# Side-chain changes in a minibinder for a DUF4873 domain-containing protein

The target is a DUF4873 domain-containing protein from Aldersonia.

Target sequence: MTARTDPANPGTPAPGYAGPAAVVIDGAEYPVTVELRGTVQPIDGIFRWYGRVAPCPELDAAIGGGNRPGRLRTPAGEADATIGDRDFWDRYRVTGRGRPPFETPFDRARSDPVPRATG

Starting binder sequence: SDFKKMSDKEILEFFNELEYIGTERDYMDNVRELAGVSRKVLRMILANYEKRGKYPKTIKLIKRILAQ

Predicted complex (target, then binder):
Amino acid sequence: MTARTDPANPGTPAPGYAGPAAVVIDGAEYPVTVELRGTVQPIDGIFRWYGRVAPCPELDAAIGGGNRPGRLRTPAGEADATIGDRDFWDRYRVTGRGRPPFETPFDRARSDPVPRATG
Amino acid sequence: SDFKKMSDKEILEFFNELEYIGTERDYMDNVRELAGVSRKVLRMILANYEKRGKYPKTIKLIKRILAQ
Repeated sequence: MTARTDPANPGTPAPGYAGPAAVVIDGAEYPVTVELRGTVQPIDGIFRWYGRVAPCPELDAAIGGGNRPGRLRTPAGEADATIGDRDFWDRYRVTGRGRPPFETPFDRARSDPVPRATG
Repeated sequence: SDFKKMSDKEILEFFNELEYIGTERDYMDNVRELAGVSRKVLRMILANYEKRGKYPKTIKLIKRILAQ
């Protein structure tokens, strides 16, 4: 599977994250590995992010076979998520909208200016 | 979607991505195309959808194809 592109900017890689993370369900934290992507939806302008949580047997009991609300935490942030629906390789699908739990190009662009002492 | 040039894993990843970005119509169109290429992968897709109870129109279509 090739890297996904941002539909709004076809020549630019889509914003995302791959690496260590934690899934939080009912206050319990599960260390996992994820691969996440996202894009701004053209119709409503809302950033939507989605991806996969690598197989994690400890999550099976917490998820219970369907979809569960929870949180996804990465080194760059944390966000509300829906987790569930195993794929063909027993990876859990994860989705969310709004600010993702990972750095986006907008975050990098905002941080380019040198901080100033006054507003 | 040129399934004849794709491995089983690549086809499954393609269908997995359709669930994030497509509609059930897209799944059905691609199922019809895949039917001429790999009934094995169609059975894998069917098993997954049935286990999750999702995409009833697509399940029905796959079952019709596989019954031929």

All structures and effects on binding described here are computed, and none has been tested experimentally.

## N16Q

In the starting design, the first current lead, binder N16 in helix 1 hydrogen-bonds to target R93. Introducing N16Q is predicted to lower affinity. The candidate cannot be placed reliably on the target, so its contacts are unknown; the longer glutamine may not fit here.

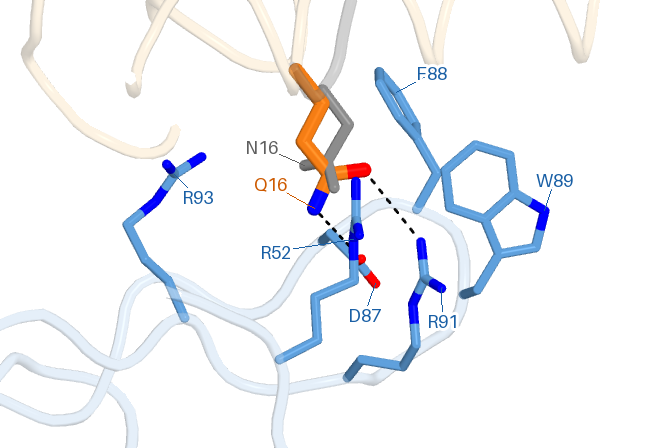
N16Q near target D87, F88 and R93, with the old side chain in gray, the new one in orange and target residues in blue. Here and below, any dashes link polar atoms that lie close in one sampled model; the text counts only contacts that most of the models share.

## K54I

Binder K54, in a loop after helix 3, forms a salt bridge with target D85. The K54I variant shows reduced binding in the model. No dependable bound structure emerges, but a branched hydrocarbon plausibly suits this acidic neighbor less well than a flexible amine.

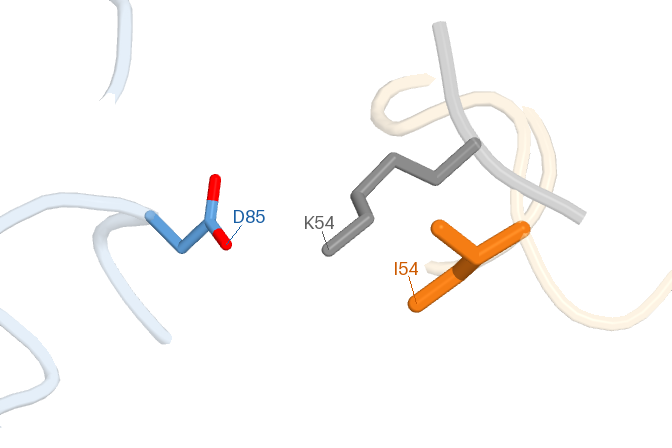
K54I beside target D85.

## E19D

Binder E19, in helix 1, forms a salt bridge with target R93. The expected effect of E19D on affinity is beneficial, and this candidate becomes the current lead. Aspartate keeps the bridge, while binder N16 gains a hydrogen bond to target D87 and binder Y20 settles against target G51. The shorter acid may let the helix sit more snugly.

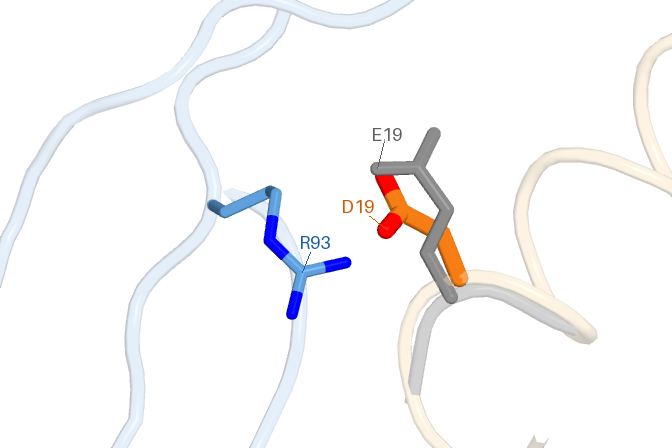
E19D beside target R93.

## R52K

Binder R52, in helix 3, lies against target D85 and forms a salt bridge with it, despite the like charge of target R93 nearby. Introducing R52K lowers predicted affinity sharply. The binding mode becomes uncertain. Since lysine is also positive, charge alone appears insufficient.

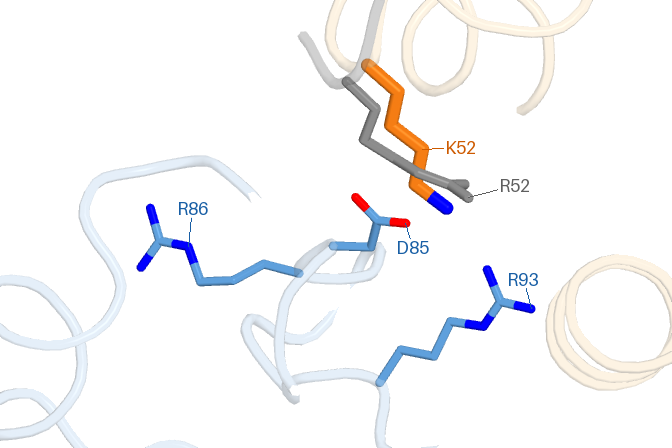
R52K near target D85, R86 and R93.

## E13K

Binder E13, in helix 1, rests against target W89 and pairs with the charge of target R91. The E13K variant shows greatly reduced binding in the model. It has no trustworthy placement, but reversing the charge would be expected to replace attraction to that arginine with repulsion.

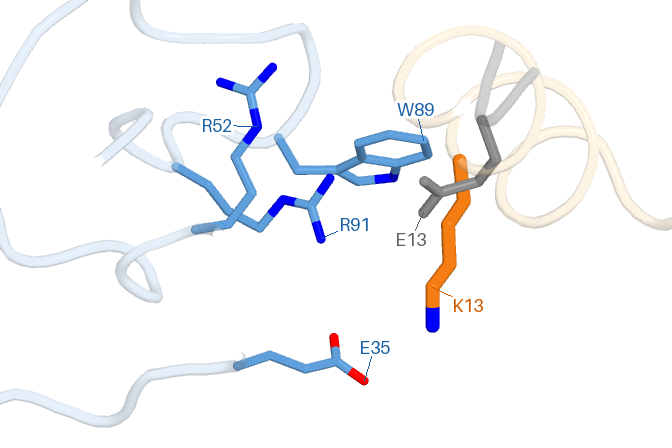
E13K near target R52, W89 and R91.

## E13L

E13L puts a nonpolar side chain in place of the same binder glutamate, which touches target W89 and R91. The predicted effect on affinity is strongly detrimental, and the complex is again poorly defined. Leucine brings no repulsive charge, so the two changes together suggest that the acid itself is needed.

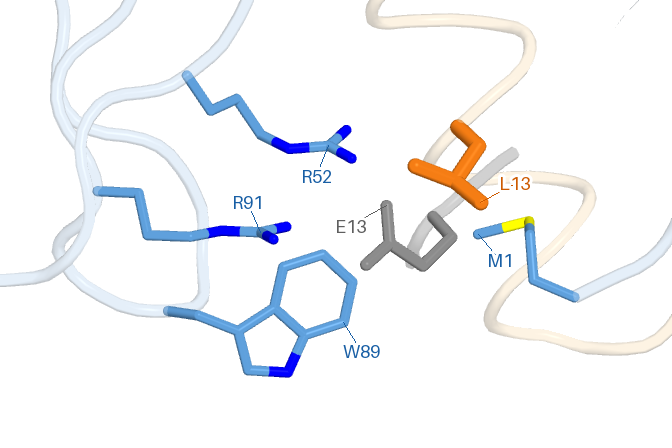
E13L near target R52, W89 and R91.

## R52Q

R52Q exchanges the binder arginine paired with target D85 for a neutral amide. Introducing it is predicted to lower affinity greatly. No reliable arrangement is found; glutamine can donate hydrogen bonds, but probably lacks the reach and charge to replace arginine.

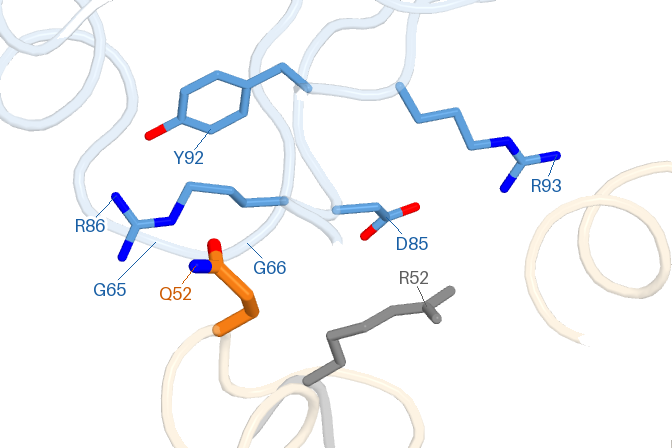
R52Q near target D85, R86 and R93.

## R52H

R52H places an imidazole ring where the binder arginine meets target D85. This variant shows much weaker predicted binding and no well-defined position on the target. Taken with lysine and glutamine, the short, mostly neutral histidine suggests that the site depends on arginine's length and flat, charged guanidinium group.

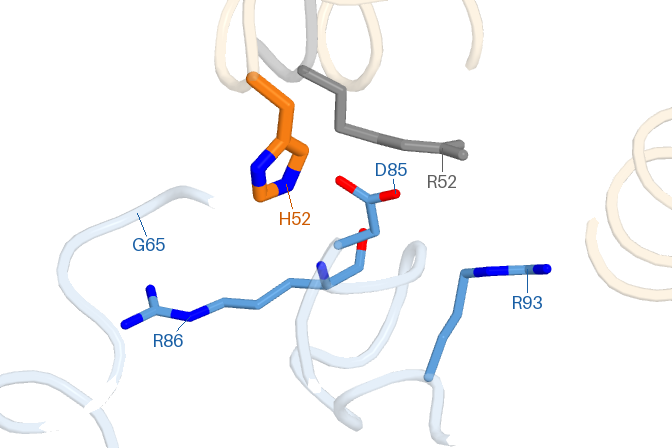
R52H, laid onto the earlier design's pose, near target D85, R86 and R93.

## Y20E

Binder Y20, in helix 1, covers target strand residues Y50, G51, R93 and T95 and hydrogen-bonds to the G51 backbone. The computed effect of Y20E on affinity is detrimental. Glutamate still touches target Y50 and forms a salt bridge with target R93, and binder D19 gains one with target R52, but contact with G51 and T95 disappears. The new charge pairs apparently cannot replace the ring's broad surface.

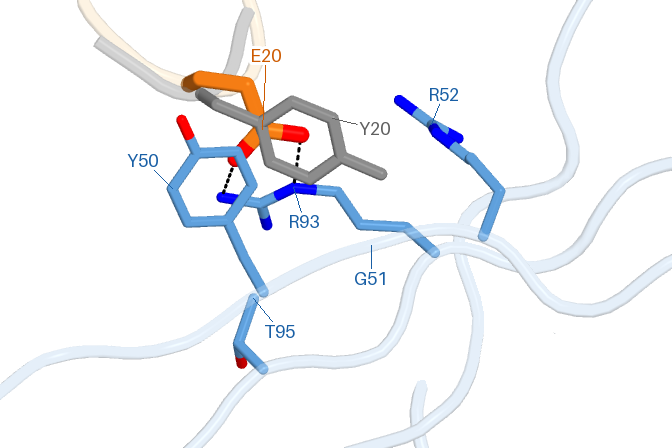
Y20E near target Y50, G51, R93 and T95.

## E17D

In the current lead, binder E17 in helix 1 forms salt bridges with target R4 and R37. Introducing E17D lowers the modeled affinity. Aspartate only grazes target R4 and R52, while binder N16 loses its hydrogen bond to target D87 and binder Y20 its packing against target G51. Unlike position 19, this site seems to need glutamate's reach.

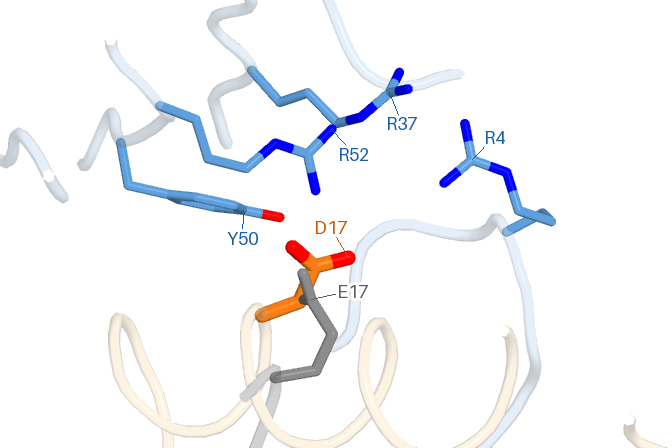
E17D near target R4, R37 and R52.

## L12I

Binder L12, in helix 1, nestles against the target's aromatic loop residues F88 and W89. The L12I variant shows far weaker binding in the prediction, with no credible bound geometry. Isoleucine has the same size but branches closer to the backbone, so shape probably matters here beyond hydrophobicity.

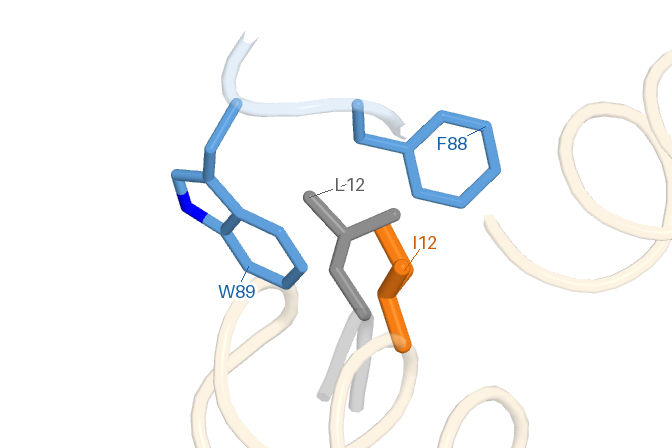
L12I beside target F88 and W89.

## N48V

Binder N48, in helix 3, hydrogen-bonds to the backbone of target R86 and leans against target F88. The expected effect of N48V on affinity is strongly detrimental. The candidate's placement is unresolved, but valine's side chain cannot hydrogen-bond and could leave a backbone group of the target without a partner.

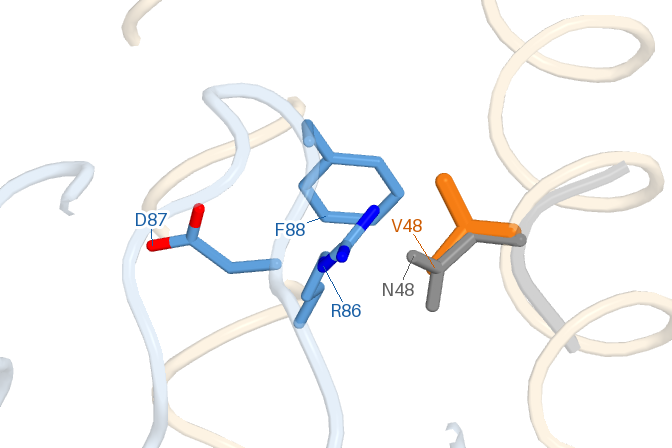
N48V, laid onto the earlier design's pose, near target R86, D87 and F88.

## N16D

Binder N16 now hydrogen-bonds to target D87 and touches target F88. Introducing N16D is predicted to weaken binding. Aspartate forms salt bridges with target R52 and R93 but sits close to the negative D87, and binder Y20 loses its packing against target G51. Repulsion and the cost of burying a charge may outweigh the new pairs.

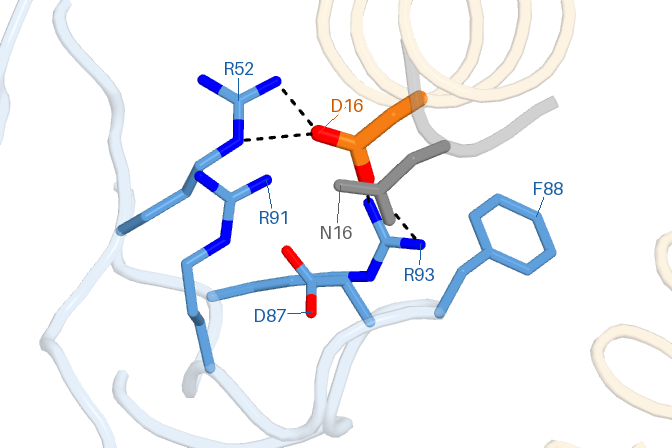
N16D near target R52, D87, F88 and R93.

## Y20F

Y20F removes the hydroxyl from the binder tyrosine that lies across target Y50, G51, R93 and T95 and hydrogen-bonds to the G51 backbone. The variant shows improved binding in the model and becomes the current lead, with E19D retained. Phenylalanine gives up the hydrogen bond, keeps the packing and also touches target R52. Together with Y20E, this suggests that aromatic coverage matters more here than polar bonding.

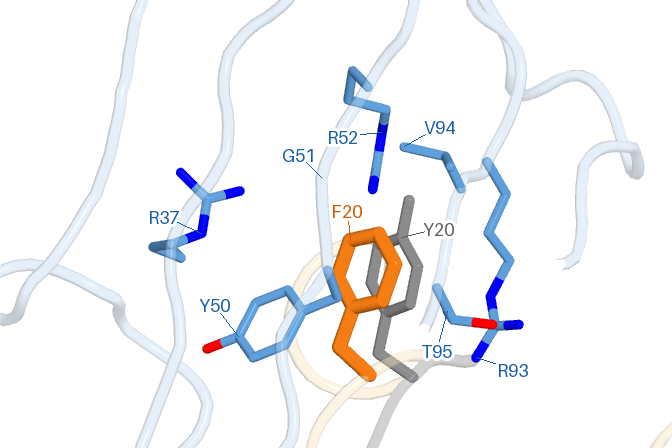
Y20F near target Y50, G51, R52, R93 and T95.

## K9R + N16V

In helix 1, binder K9 lies against target W89, while binder N16 touches target D87 and F88 and hydrogen-bonds to D87. The predicted effect of K9R + N16V on affinity is strongly beneficial, and both changes join the current lead.

Binder R9 stays against target W89, although near the like charge of target R91, and binder V16 fits against target D87 and F88 without the hydrogen bond. Binder E13 gains a salt bridge with target R52, and binder E17 now packs against target Y50. Binder D19 loses a backbone hydrogen bond to target R93, and binder K54 is no longer near that arginine's charge.

Arginine may suit the tryptophan ring, and a compact, uncharged valine may fit where glutamine and aspartate fare poorly. Neither change is tried alone, so the gain belongs to the pair.

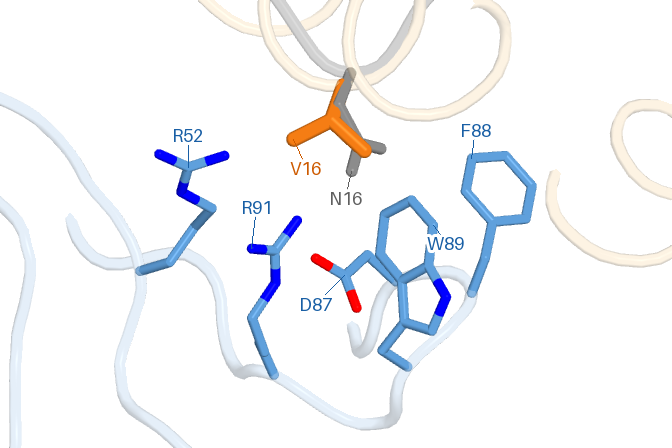
N16V near target D87, F88 and W89.

## Y27L

Binder Y27, in helix 2, makes no persistent contact with the target. Introducing Y27L is predicted to leave affinity about the same, and the current lead is kept. Leucine also stays clear of the target, which probably explains the tolerance. The salt bridge between binder K54 and target D85 disappears without evident cost, so that bridge alone may not explain the K54I result.

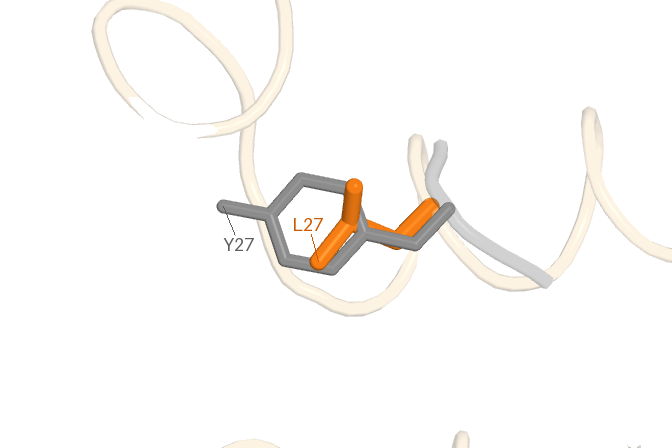
Y27L, with no target residue close enough to be drawn.

## The final design

The best design overall carries K9R + N16V + E19D + Y20F. It is predicted to bind far better than the starting design, with a confidently modeled interface.

Final binder sequence: SDFKKMSDREILEFFVELDFIGTERDYMDNVRELAGVSRKVLRMILANYEKRGKYPKTIKLIKRILAQ

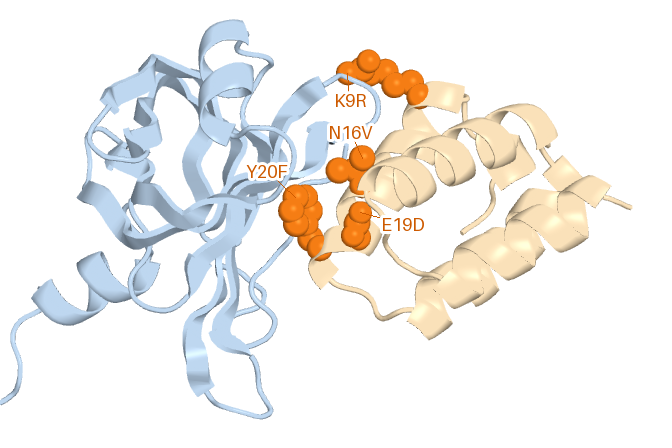
The final complex, with the target in pale blue, the binder in pale orange and the side chains that differ from the start as orange spheres.

## What the target wants from a binder

The predictions favor close-fitting nonpolar surfaces flanked by well-placed charges, carried mainly by binder helices 1 and 3. Target F88 and W89 are best met by leucine at binder position 12, with binder I45 alongside and R9 and V16 favored as a pair. The strand surface around target Y50, G51 and T95 favors an aromatic ring at binder position 20, preferably phenylalanine.

The target's arginines call for acids of suitable length: binder E13 for target R52 and R91, binder E17 for target R4 and R37, and binder D19 for target R93. From helix 3, the models favor binder N48 against the backbone of target R86 and binder R52 against target D85, with lysine preferred to isoleucine at nearby position 54.

The largest predicted losses come from replacing binder L12, E13, N48 or R52, even conservatively at positions 12 and 52. The predictions also argue against shortening binder E17, lengthening position 16 to glutamine, or placing an acid at position 16 or 20, where new salt bridges accompany weaker modeled binding.